Substitutions in an antibody Fv against a DUF4224 protein

The target was the DUF4224 domain-containing protein from Kingella negevensis.

Target sequence: MQTDTFLNRAELHDLTGYKNPSKQREVLKQQGIPFYINARGYPIVCREQLISNKKQPAPKPPTWQPKIHA

Starting Fv, with each chain numbered sequentially: VH: EVQLVESGGGLVQPGGSLRLSCAASGFTFSSYDMSWVRQAPGKGLEWVSLIRDSGSITYYADSVKGRFTISRDNSKNTLYLQMNSLRAEDTAVYYCARAGDDPFDDVLAVWGQGTLVTVSS VL: DIQMTQSPSSLSASVGDRVTITCQASQDIGYELNWYQQKPGKAPKLLIYDATTLQTGVPSRFSGSGSGTDFTFTISSLQPEDIATYYCQQDDSWPWTFGQGTKVEIK

All structures described here, and all gains, losses and neutral results, were computed rather than measured.

1. Light-chain aspartate 92 to threonine was a predicted loss for binding against the starting design, which remained the current lead. This CDR-L3 aspartate had formed a salt bridge with target Lys23 and hydrogen bonds to the backbone of target Lys19 and Asn20. The mutant could not be placed reliably, but a neutral, branched threonine was probably a poor replacement for the carboxylate.

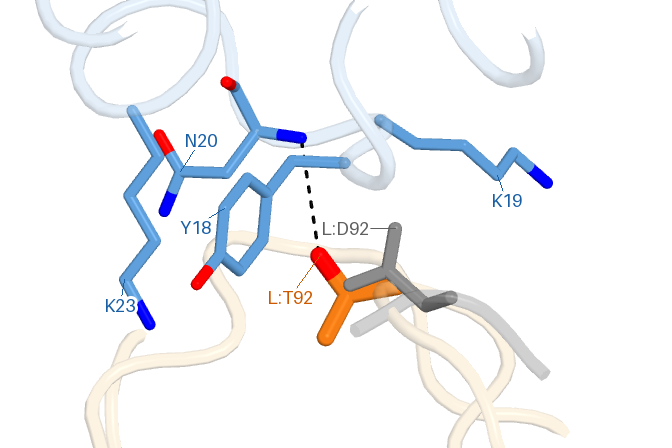
Light-chain aspartate 92 (gray) to threonine (orange), with target Tyr18, Lys19, Asn20 and Lys23 in blue. Only one of the repeated predictions is pictured each time, with dashes for its possible hydrogen bonds; the discussion ignores those that don't recur across predictions.

2. According to the model, heavy-chain arginine 52 to lysine likely diminished binding. The CDR-H2 arginine had rested against target Ala10 and paired with target Asp14. Although the mutant's geometry was uncertain, lysine kept the charge, suggesting that arginine's reach or its broad guanidinium group also mattered.

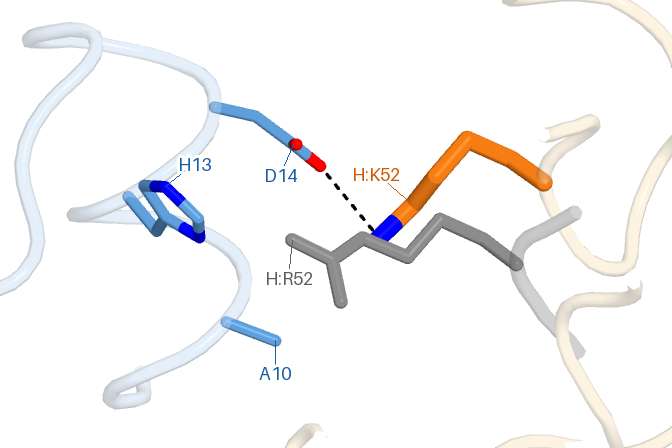
Heavy-chain arginine 52 to lysine, with target Ala10, His13 and Asp14.

3. The mutant combining heavy-chain isoleucine 57 to phenylalanine with light-chain aspartate 28 to isoleucine performed far worse in prediction than the current lead. The original isoleucine had lain against target Asp14, while the aspartate's backbone hydrogen-bonded to target Asn20 and Lys23. No dependable structure emerged, and neither substitution could be blamed alone.

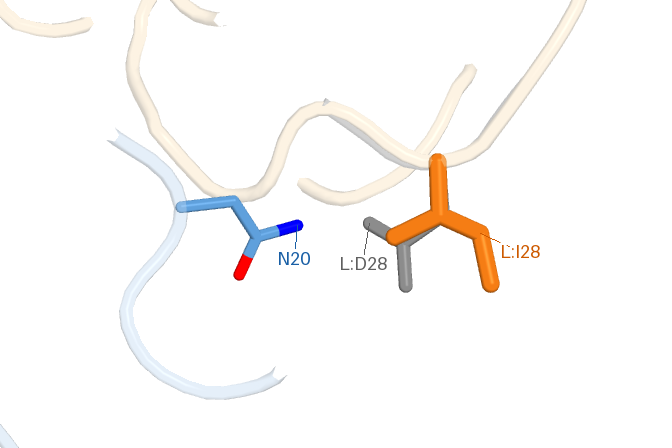
Light-chain aspartate 28 to isoleucine near target Asn20, with the mutant laid onto the earlier pose.

4. Introduced into the current lead, light-chain aspartate 50 to threonine produced no net change in predicted binding and was not retained. The CDR-L2 aspartate had only grazed target Lys19, and threonine made no lasting contact. An acid so peripheral apparently contributed little.

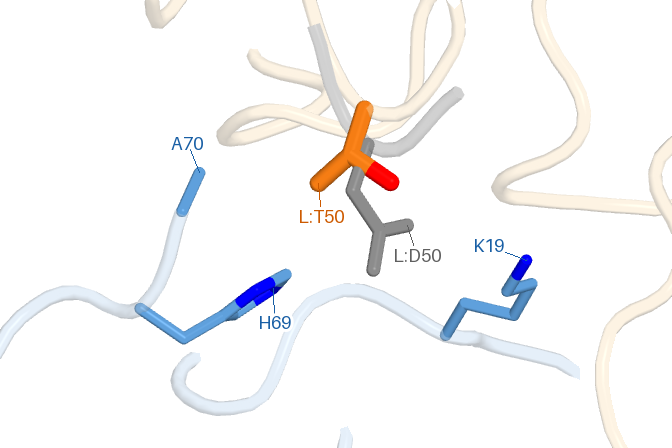
Light-chain aspartate 50 to threonine, with target Lys19, His69 and Ala70.

5. The computed effect of heavy-chain tyrosine 59 to arginine with light-chain glycine 30 to histidine was to reduce binding. The tyrosine had both packed against and hydrogen-bonded to target Asp14, whereas the glycine scarcely reached target Asn20. The new contacts were unresolved, but offering that target acid another positive charge brought no net benefit in this combination.

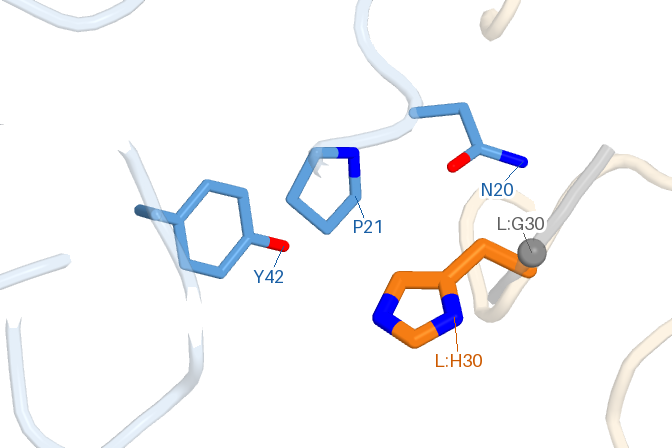
Light-chain glycine 30 to histidine, with target Asn20, Pro21 and Tyr42.

6. With heavy-chain arginine 52 to leucine and light-chain aspartate 28 to glutamate, glycine 30 to serine and serine 93 to arginine, predicted affinity was far lower than the current lead's. No convincing complex resulted. Leucine could not supply the salt bridge to target Asp14, a plausible cause, although the other substitutions, including a much larger residue beside target Tyr18, may have contributed.

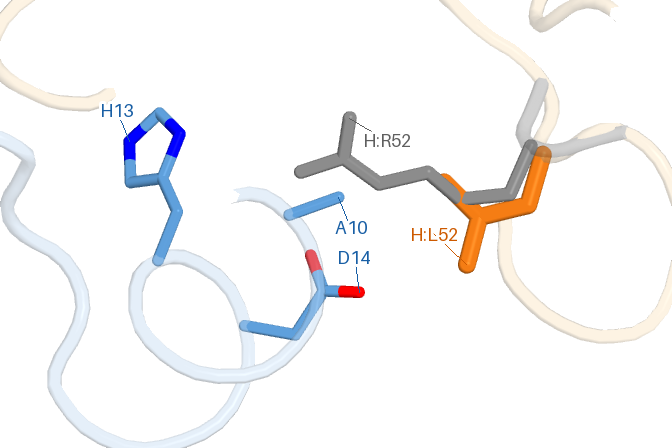
Heavy-chain arginine 52 to leucine, laid onto the earlier pose, with target Ala10, His13 and Asp14.

7. Heavy-chain arginine 52 to tryptophan was a large loss for predicted binding. The mutant's orientation on the target was indeterminate. A rigid, uncharged indole could not reproduce the ion pair with target Asp14, and may have fitted poorly where the flexible arginine had met target Ala10.

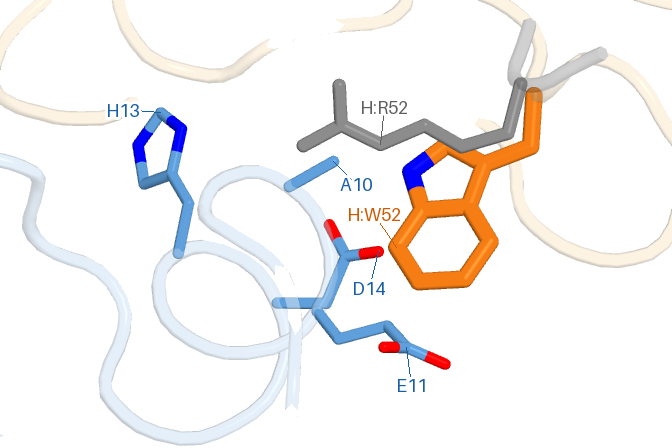
Heavy-chain arginine 52 to tryptophan, laid onto the earlier pose, with target Ala10, Glu11, His13 and Asp14.

8. By the model's account, heavy-chain arginine 52 to asparagine with light-chain aspartate 28 to alanine likely diminished binding greatly. No trustworthy arrangement was found. The aspartate had bonded to the target through its backbone, which alanine retained, so suspicion fell more on the short, neutral asparagine opposite target Asp14, though the two effects were not separated.

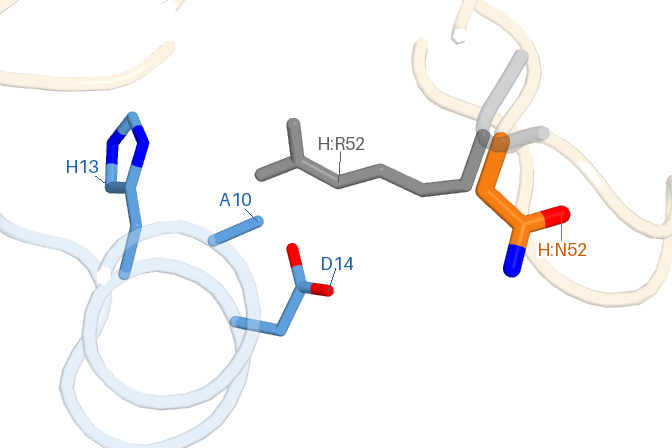
Heavy-chain arginine 52 to asparagine, laid onto the earlier pose, with target Ala10, His13 and Asp14.

9. The heavy-chain tyrosine 59 to phenylalanine mutant was predicted to perform far worse than the current lead. It kept the ring that had packed against target Asp14 and lacked only the hydroxyl, yet could no longer be positioned with confidence. The hydroxyl's hydrogen bond to that carboxylate therefore appeared central to recognition.

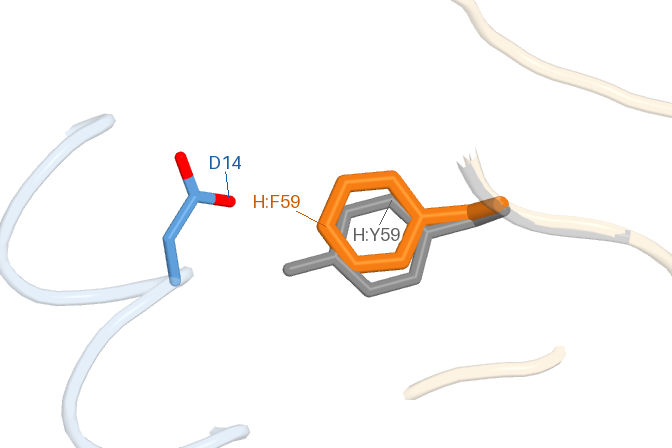
Heavy-chain tyrosine 59 to phenylalanine, laid onto the earlier pose, with target Asp14.

10. Placed in the current lead, light-chain glycine 30 to asparagine left computed binding about the same and was not kept. Asparagine settled against target Asn20, which glycine had only brushed, but light-chain Asp91 stopped packing against target Lys19. The two changes may have offset each other.

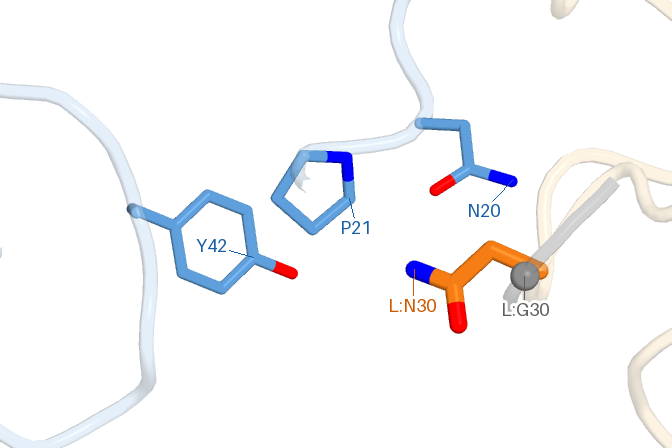
Light-chain glycine 30 to asparagine, with target Asn20, Pro21 and Tyr42.

11. Together, heavy-chain isoleucine 57 to lysine and light-chain isoleucine 29 to histidine, glycine 30 to serine and serine 93 to glutamine reduced predicted binding. Heavy-chain Ile57 had contacted target Asp14 and light-chain Ser93 target Tyr18, while the other two residues lay at the fringe of target Asn20. The mutant's structure was too uncertain to locate the cause.

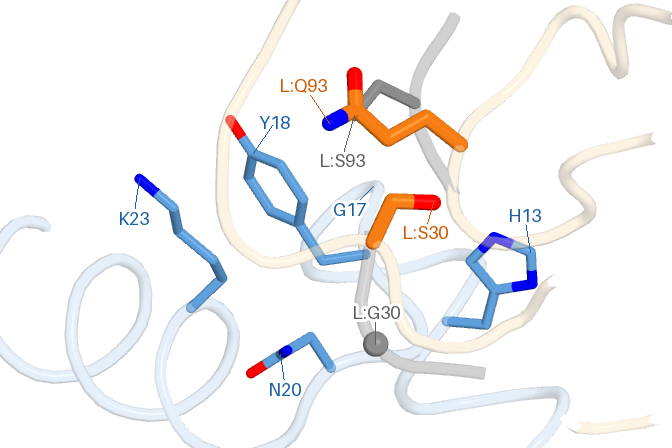
Light-chain serine 93 to glutamine and glycine 30 to serine, with target His13, Gly17, Tyr18, Asn20 and Lys23.

12. For heavy-chain isoleucine 57 to asparagine and aspartate 106 to serine, combined with light-chain glycine 30 to serine and aspartate 91 to asparagine, expected affinity was lower than the current lead's. Heavy-chain Asp106 had hydrogen-bonded to target His13, and light-chain Asp91 had formed a salt bridge with target Lys19. Removing both acids plausibly weakened the electrostatic match, but no reliable complex was available to confirm this.

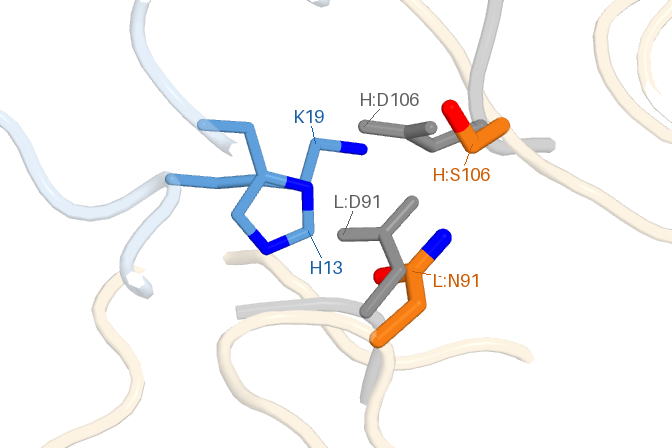
Light-chain aspartate 91 to asparagine and heavy-chain aspartate 106 to serine, with target His13 and Lys19.

13. Light-chain serine 93 to alanine was a predicted gain for binding, and this mutant became the current lead. Both residues packed against target Tyr18, so the contacts did not explain the difference. A small nonpolar side chain may have suited that aromatic neighbor better than a hydroxyl that needed water or a bonding partner.

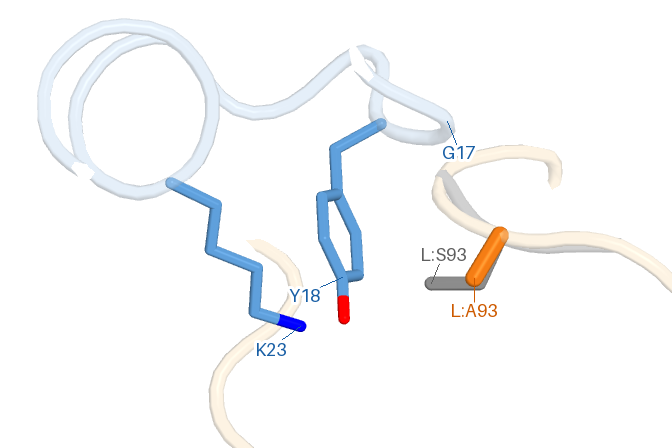
Light-chain serine 93 to alanine, with target Gly17, Tyr18 and Lys23.

14. In the model, heavy-chain arginine 52 to histidine, aspartate 102 to glycine and phenylalanine 104 to leucine, with light-chain glutamine 27 to methionine, likely diminished binding severely. The phenylalanine had lain against target Asn8 and Arg9, the glutamine had hydrogen-bonded to target Lys23, and the aspartate had no stable partner. The new interface was undefined and the cause not isolated, but the result agreed with the earlier losses on replacing heavy-chain Arg52.

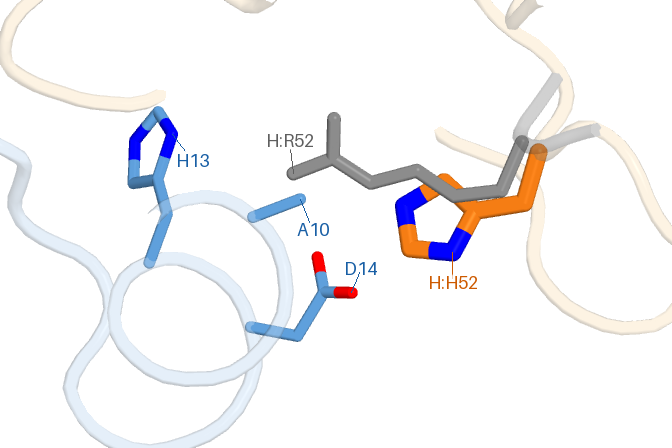
Heavy-chain arginine 52 to histidine, laid onto the earlier pose, with target Ala10, His13 and Asp14.

15. Introduced into the current lead, heavy-chain aspartate 105 to serine and light-chain tryptophan 96 to tyrosine produced a computed gain in binding, and both were carried forward. Tyrosine packed against target His13, which tryptophan had hardly reached, while the heavy-chain position exchanged a glancing contact with target Lys19 for one with target Arg9. The smaller ring may have fitted the histidine better, although neither substitution was tested alone.

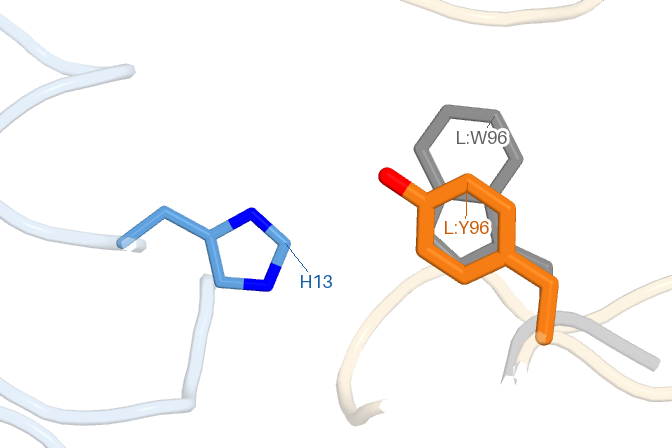
Light-chain tryptophan 96 to tyrosine, with target His13.

16. The joint effect of heavy-chain glycine 100 to threonine, aspartate 102 to arginine and phenylalanine 104 to tyrosine, with light-chain glycine 30 to tyrosine, was to improve predicted binding. All four entered the current lead. Light-chain Tyr30 spread across target Asn20, Pro21 and Tyr42, a surface that glycine had left largely uncovered. Heavy-chain Tyr104 still lay against target Arg9 but lost a backbone hydrogen bond to it, and the other two positions made no persistent contact before or after. The added aromatic packing was a plausible but unproven source of the gain.

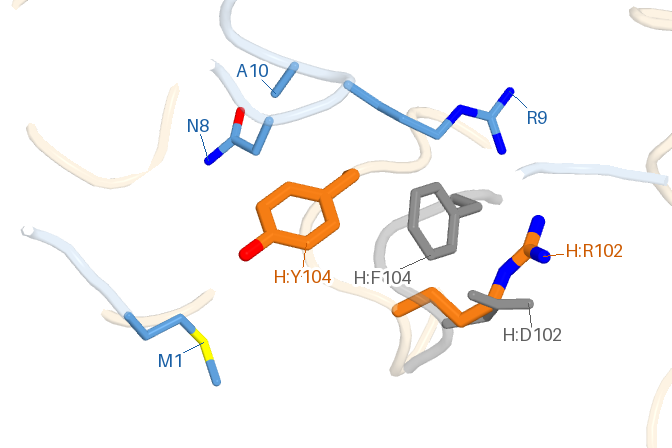
Heavy-chain phenylalanine 104 to tyrosine and aspartate 102 to arginine, with the old binder laid onto the new pose beside target Met1, Asn8, Arg9 and Ala10.

17. Heavy-chain aspartate 53 to serine gave higher predicted affinity than the current lead and was adopted. Neither residue engaged the target steadily, but light-chain Trp94 gained a hydrogen bond to target His13 and packing against target Gly17. The effect was presumably indirect, perhaps arising from the removal of a negative charge next to heavy-chain Arg52.

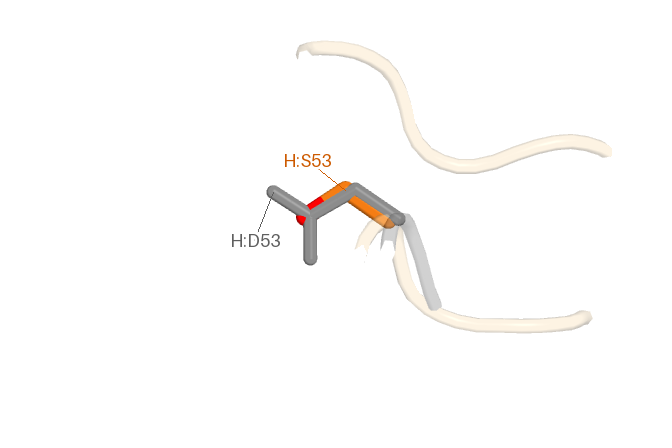
Heavy-chain aspartate 53 to serine, with no target residue close enough to be drawn.

18. With heavy-chain tyrosine 104 to serine and aspartate 106 to serine, plus light-chain tyrosine 30 to aspartate and aspartate 91 to serine, computed affinity was lower, and the current lead stood. In that lead, both original aspartates had formed salt bridges with target Lys19, which the serines only skimmed. Heavy-chain position 104 lost its packing, by then against target Asn8, and light-chain position 30 kept target Asn20 and Pro21 but lost Tyr42. Light-chain Trp94 also gave up its recently gained contacts. New salt bridges from light-chain Glu32 to target Arg9 and Lys19, and a hydrogen bond from heavy-chain Arg52 to the backbone of target Ala10, apparently did not compensate.

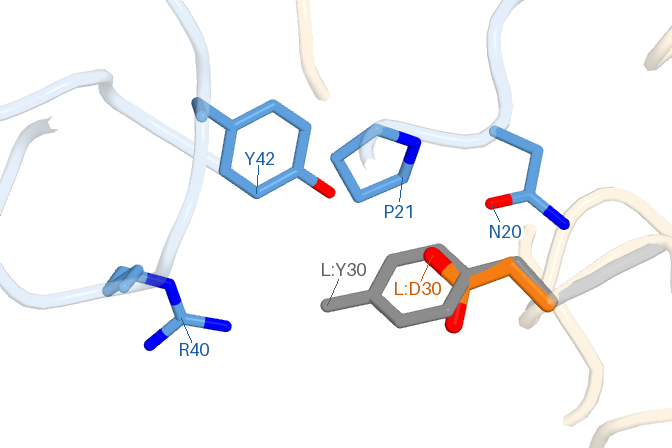
Light-chain tyrosine 30 to aspartate, with target Asn20, Pro21, Arg40 and Tyr42.

The best design overall was mutant 17, which had a confidently modelled interface and was predicted to bind far better than the start. It had acquired heavy-chain Ser53, Thr100, Arg102, Tyr104 and Ser105, and light-chain Tyr30, Ala93 and Tyr96.

Final sequences: VH: EVQLVESGGGLVQPGGSLRLSCAASGFTFSSYDMSWVRQAPGKGLEWVSLIRSSGSITYYADSVKGRFTISRDNSKNTLYLQMNSLRAEDTAVYYCARATDRPYSDVLAVWGQGTLVTVSS VL: DIQMTQSPSSLSASVGDRVTITCQASQDIYYELNWYQQKPGKAPKLLIYDATTLQTGVPSRFSGSGSGTDFTFTISSLQPEDIATYYCQQDDAWPYTFGQGTKVEIK

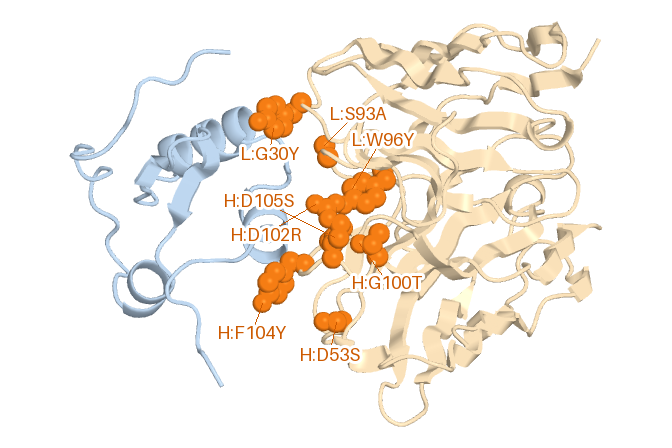
The final complex, with the target pale blue, the binder pale orange and the side chains that differ from the start as orange spheres.

The predictions favored a binder with two polar anchors. Target Asp14 called for arginine at heavy-chain 52 and tyrosine at heavy-chain 59, with heavy-chain Ile57 packed alongside. Target Lys19 and Lys23 were best met by acids: aspartate at light-chain 92 and, on the less direct evidence of combined substitutions, at light-chain 91 and heavy-chain 106.

Around these anchors, the predictions favored a small nonpolar alanine at light-chain 93 against target Tyr18, and serine over aspartate at heavy-chain 53. Tyrosines at light-chain 30, covering target Asn20, Pro21 and Tyr42, and at light-chain 96, beside target His13, belonged to favorable combinations. So did heavy-chain Arg102, but it ended near the like-charged target Arg9 and was not shown to help in itself. The changes to avoid were replacing heavy-chain Arg52, even with lysine, removing the hydroxyl of heavy-chain Tyr59, and neutralizing the acids that formed salt bridges with the target's lysines.